Designing a minibinder against a bacterial glutaredoxin domain

The target is a bacterial protein containing a glutaredoxin domain, and the sequence used may be just one domain of it.

Target sequence: MLFFYHVYGSGKDPYCIECVRMLEPSGYEYALTFLDKSPELSKLVAKKYEVDKFPVVVECDINGKEQTIGGYEELKAALEYDDECKQCNKNKQ

The binder is a 67-residue miniprotein that starts as: DPLSRRDAYLLLSRAFGDRAEVEPDGNFIVFRLRGDDVDEVIEELPEFMEEHGIDVAIILYRRRSSQ

Co-folded model of the target and the binder:
């Protein structure tokens, strides 16, 4: 499945940094938008994805469909699950 | 007054251009990261933006790198 992750947050937030640290070795395409100097954009993002804290992680597919994953813990769980699926598919070959 | 998008782009390109491709994209400035400097850029960029009065939204982008 072709998709990418979009992380919204602050570079001063350790959880935002940790999201990127998990994504970098995963090989997935990702984007991180820094909202540190954009309080109005922060409010719009929080409202759009119906969240009350950052980081916010969104999975975006090639058709433009978005699915809000949640925050750091949800991304960690999603990446751990996907890694298990890759191993499972590999074993079926 | 915060810097213009063009002036912010030039400053960011000068400071980070050896570690990322820096390009303007609409209302954003996009950093295309290569991987081995990601942690450093992420930690330095917010301080650099504050120091120089940069308030343009930044997108850090990392292409899929599977091989």

The site on the target centers on a strand, Y30 to F34. Around it lie strand residues F4 and H6, helical residues V20, L23, E24 and L41, and loops carrying G11, K12, E29 and K37. The binder faces this surface mainly with its second helix and third strand.

All structures and binding changes here are computed by a structure prediction model, not measured. Each step edits the binder and is compared with the parent sequence, the best design up to that point.

1. R62->Y is strongly disfavored by the calculation. In the parent sequence, this third-strand arginine forms a salt bridge with target E24, packs against E24 and Y30, and pairs its backbone with Y30. The variant cannot be placed reliably, so its contacts are unknown, but a neutral tyrosine could not supply that salt bridge.

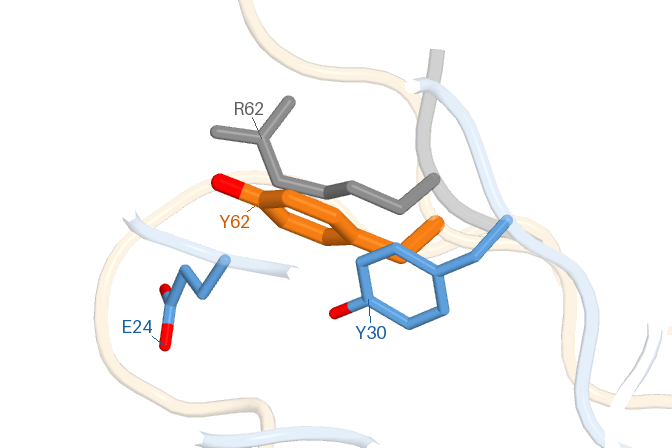
R62->Y beside target E24 and Y30, with the old side chain gray, the new one orange and target residues blue. Each close-up shows one of several predicted models, with close polar atoms joined by dashes; the text follows the consensus of the predictions, so the two can differ.

2. L45->W is predicted to weaken binding. The leucine, on the second helix, rests against target F34. With tryptophan the binding arrangement becomes uncertain; its double ring may be too bulky for the space.

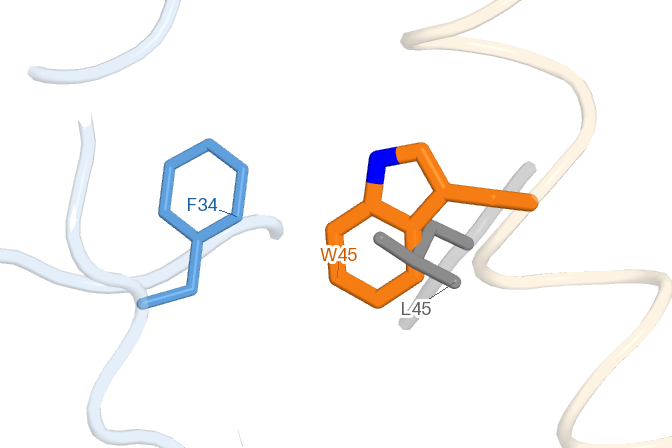
L45->W beside target F34.

3. G35->Q, L45->E and Y61->N together score far below the parent sequence. Originally, loop residue G35 grazes target E24, L45 meets target F34, and third-strand Y61 packs against and hydrogen bonds to target E29. No dependable complex emerges. A charge beside F34 is plausibly costly, but the edits cannot be judged separately.

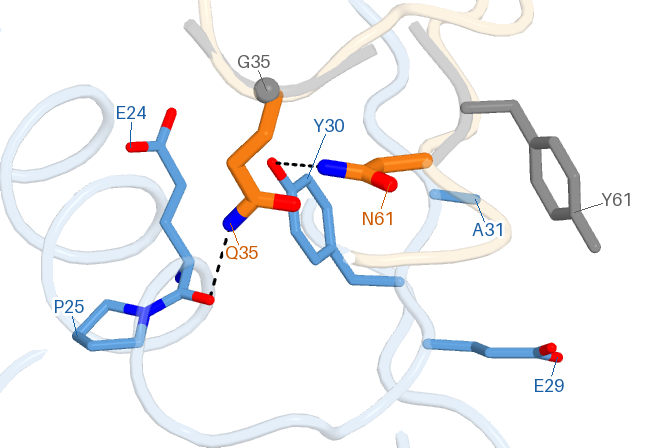
Y61->N and G35->Q with target E24, P25, E29, Y30 and A31.

4. R62->N is expected to reduce affinity. Asparagine still packs on target Y30 and hydrogen bonds to its backbone, but the contacts with target E24 disappear. Binder Y61 shifts from target E29 to A31, and binder R64 loses its hydrogen bond to the backbone of target F3. Both replacements of R62 remove a long, positive side chain, suggesting that reaching E24 matters.

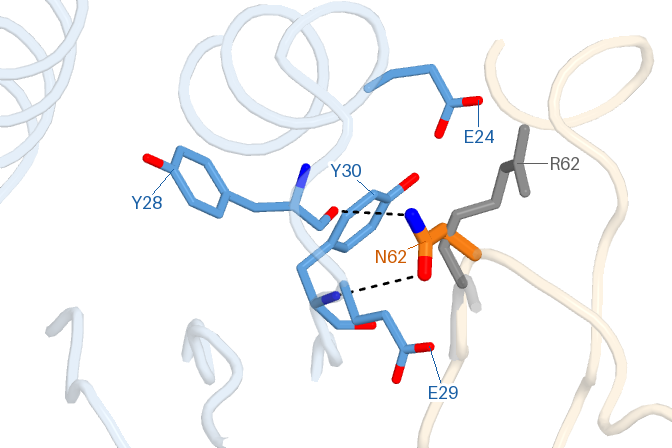
R62->N with target E24, Y28, E29 and Y30.

5. Y61->Q is expected to hurt. The third-strand tyrosine offers target E29 both packing and a hydrogen bond, whereas the glutamine variant has no trustworthy placement. Glutamine can also hydrogen bond, so the missing feature may be the broad ring.

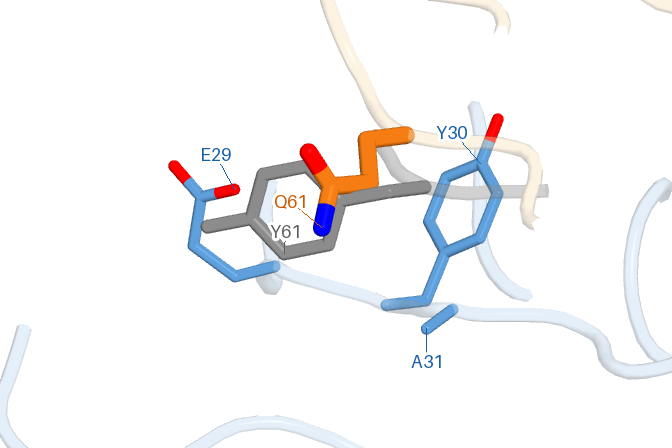
Y61->Q with target E29, Y30 and A31.

6. The calculation disfavors R64->D. This arginine, in the loop after the third strand, hydrogen bonds to the backbone of target F3. The model is unsure how the variant sits. Aspartate is shorter, cannot donate that bond, and may be repelled by nearby target E29.

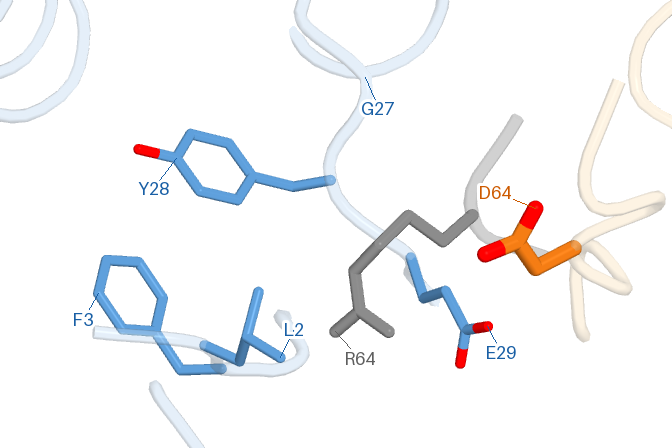
R64->D with target L2, F3, G27, Y28 and E29.

7. L33->E scores below the parent sequence. This second-strand leucine only brushes target Y30, so its contacts hardly explain why the variant lacks a reliable placement. Perhaps the new charge disturbs the binder's own hydrophobic packing.

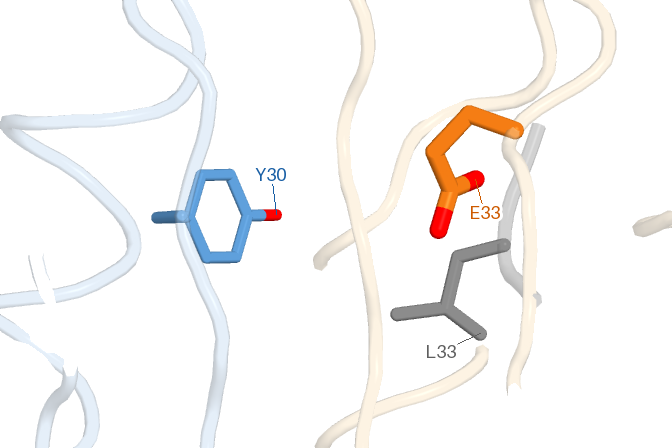
L33->E beside target Y30.

8. V38->H, E50->D and S66->Q together leave predicted binding about the same. On the second helix, H38 keeps valine's packing on target E24 and adds a hydrogen bond, while D50 forms salt bridges with target K37 as well as the original K12. Position 66, in the tail, makes no lasting contact either way. Other contacts come and go, including the loss of binder I42's packing on target V20, so gains and losses may cancel. The edits are not kept.

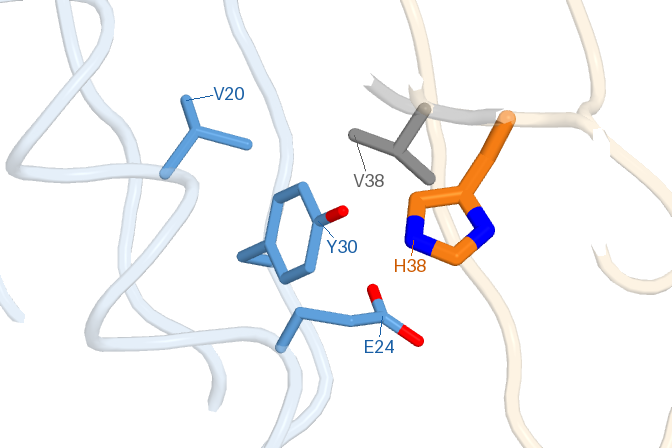
V38->H with target V20, E24 and Y30.

9. E43->D is neutral in the calculation. The shorter acid on the second helix retains the salt bridge with target R21. Binder S65 loses a backbone hydrogen bond to target G27, apparently at little cost. The parent sequence stays.

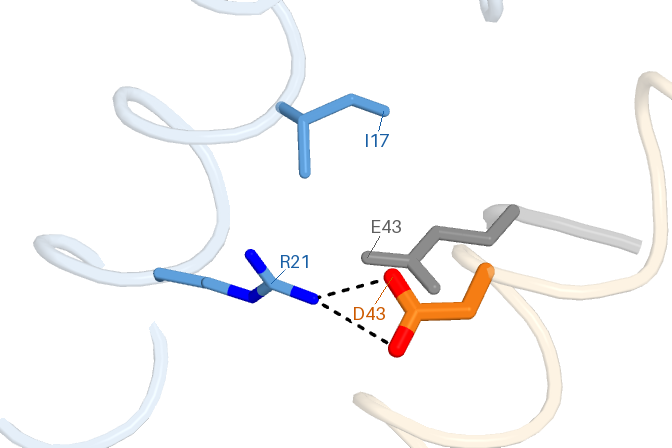
E43->D with target I17 and R21.

10. With L60->S, binding is predicted to weaken. This third-strand leucine pairs its backbone with target L32 and packs against L32 and F34. The variant's position on the target is unresolved. Small, polar serine probably covers that hydrophobic patch poorly and may also unsettle the binder's strand.

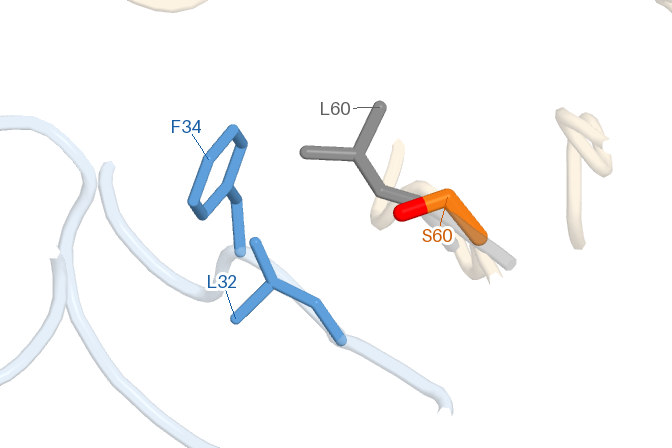
L60->S with target L32 and F34.

11. L45->I is expected to enhance affinity. Isoleucine packs on target F34 as leucine did, but the surroundings adjust. Binder I58 now also meets F34, binder Y61 moves from target E29 to A31, and binder R63 packs on E29. The salt bridge from binder D39 to target R21 is lost. A differently branched side chain of equal size may let the surfaces fit more closely. This becomes the parent sequence.

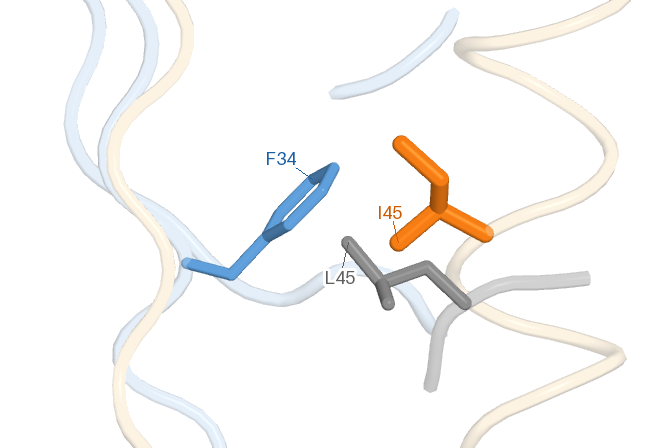
L45->I beside target F34.

12. E50->N makes no appreciable difference to predicted affinity and is not retained. The helical glutamate's salt bridge with target K12 gives way to glancing contact with K12 and K37. That charge pair seems to contribute little, as is common where water competes for the charges.

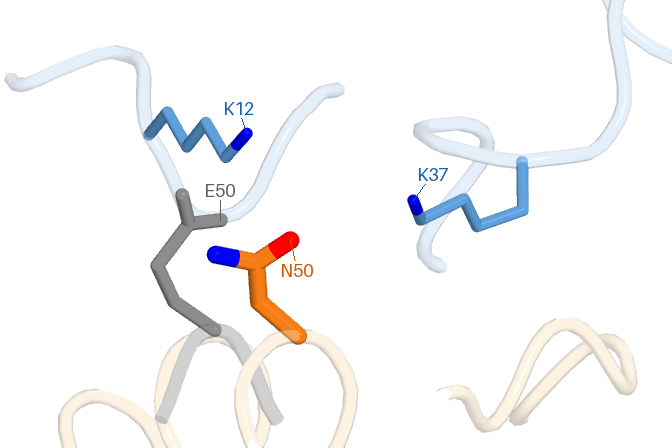
E50->N with target K12 and K37.

13. S65->A scores level with the parent sequence, which stays. Neither residue holds a steady target contact from this tail position, so the hydroxyl appears dispensable.

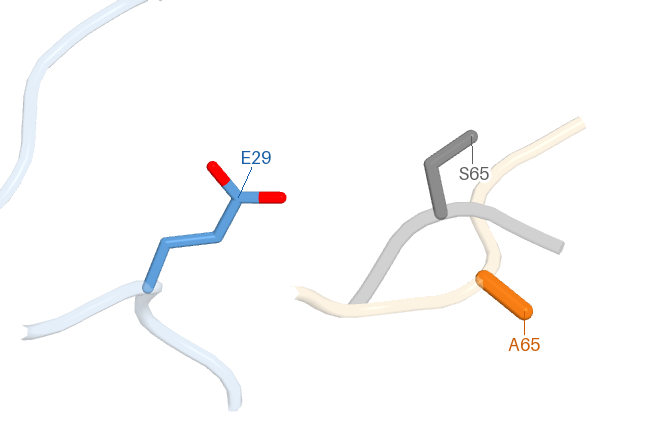
S65->A near target E29.

14. D55->V, A57->P and I59->T are jointly predicted to strengthen binding. In the loop before the third strand, V55 packs on target K37, which aspartate only skimmed. P57 packs on target L41, whereas alanine just grazed target S38. On the strand, T59 replaces packing against target T33 with a hydrogen bond. Binder I42 also gains target L32 and F34, binder L60 stops packing on L32, and the salt bridge from binder D39 to target R21 returns. Nonpolar loop contacts and a matched pair of threonines could each help, but none is tested alone. All three edits carry forward.

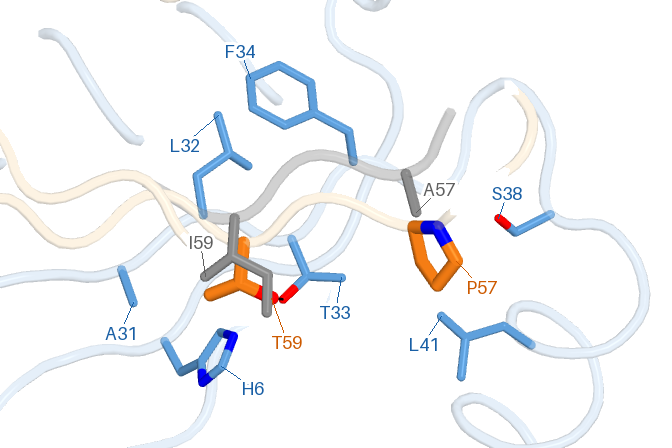
I59->T and A57->P with target residues including T33, F34, S38 and L41.

15. I45->Y is expected to hurt greatly. Tyrosine still packs on target F34, but neighboring binder P46 loses target G11 and K12, and binder D39 loses target R21. New contacts from binder Y61 to target E29 and Y30 do not compensate. Together with the tryptophan result, this suggests that a large ring here crowds the helix out of position.

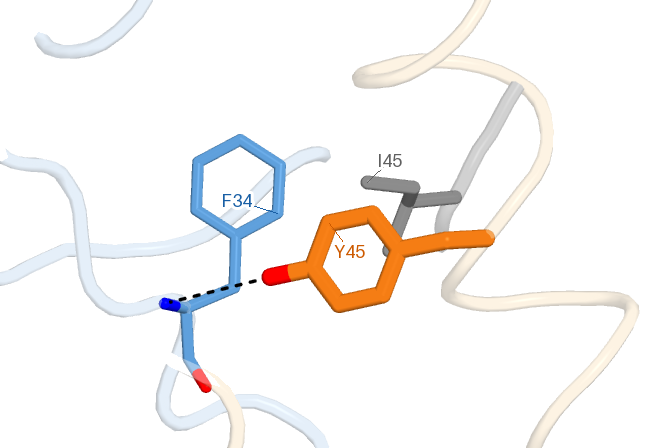
I45->Y beside target F34.

16. I42->F leaves expected affinity essentially unchanged. Phenylalanine keeps this helical position's packing on target V20, L32 and F34 and adds I17, while binder D39 loses its salt bridge with target R21. There seems to be more room here than at position 45, though filling it brings no net gain. The parent sequence keeps isoleucine.

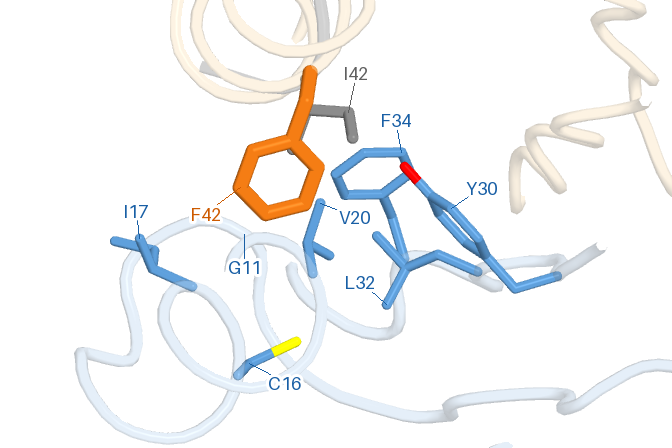
I42->F with target residues including I17, V20, L32 and F34.

17. D36->P is favored by the calculation and is kept. Neither residue, in the loop before the second helix, makes steady contact with the target. Binder V38 gains packing on target E24, while binder D39 and E43 both lose their salt bridges with target R21. These contacts do not clearly explain the gain; proline may stiffen the loop and help position the helix.

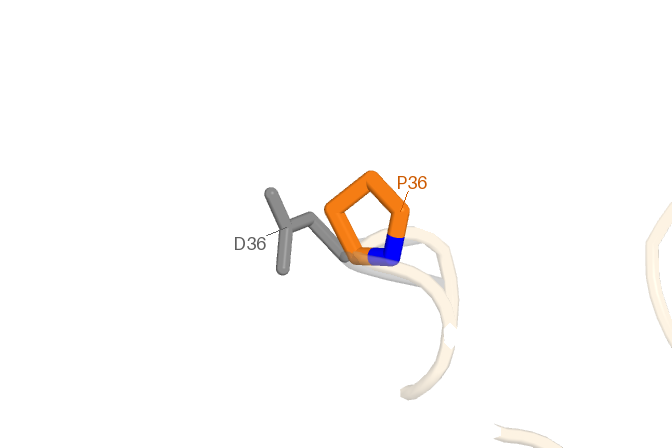
D36->P, with no target residue close enough to be drawn.

The best design overall comes from step 17 and carries D36->P, L45->I, D55->V, A57->P and I59->T. It scores far above the starting design, and its interface is predicted with confidence.

Final sequence: DPLSRRDAYLLLSRAFGDRAEVEPDGNFIVFRLRGPDVDEVIEEIPEFMEEHGIVVPITLYRRRSSQ

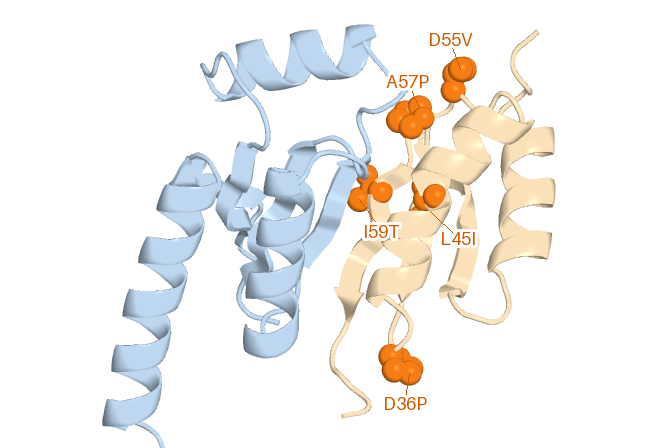
The final complex, with the target pale blue, the binder pale orange and side chains that differ from the start as orange spheres.

Against this target, the predictions favor a binder that pairs strand to strand, with backbone hydrogen bonds from binder 58, 60 and 62 to target F34, L32 and Y30. They also favor hydrophobic cover over target V20, L32 and F34. Isoleucine is the best residue tried at binder position 45, position 42 accepts isoleucine or phenylalanine, and position 60 prefers leucine to serine.

At one end, the preferred side chains are the binder's R62 and R64, which both finally form salt bridges with target E24, and its Y61, which packs on target F4 and A31. At the other, the binder's V55, P57 and T59 are favored as a group against target K37, L41 and T33. Proline is preferred at binder position 36, while the salt bridges to target K12 and R21 appear expendable.

The predictions argue against large aromatics at binder position 45, acids at 33 or 64, small or polar substitutes like those tried at 60 and 61, and giving up the arginine at 62.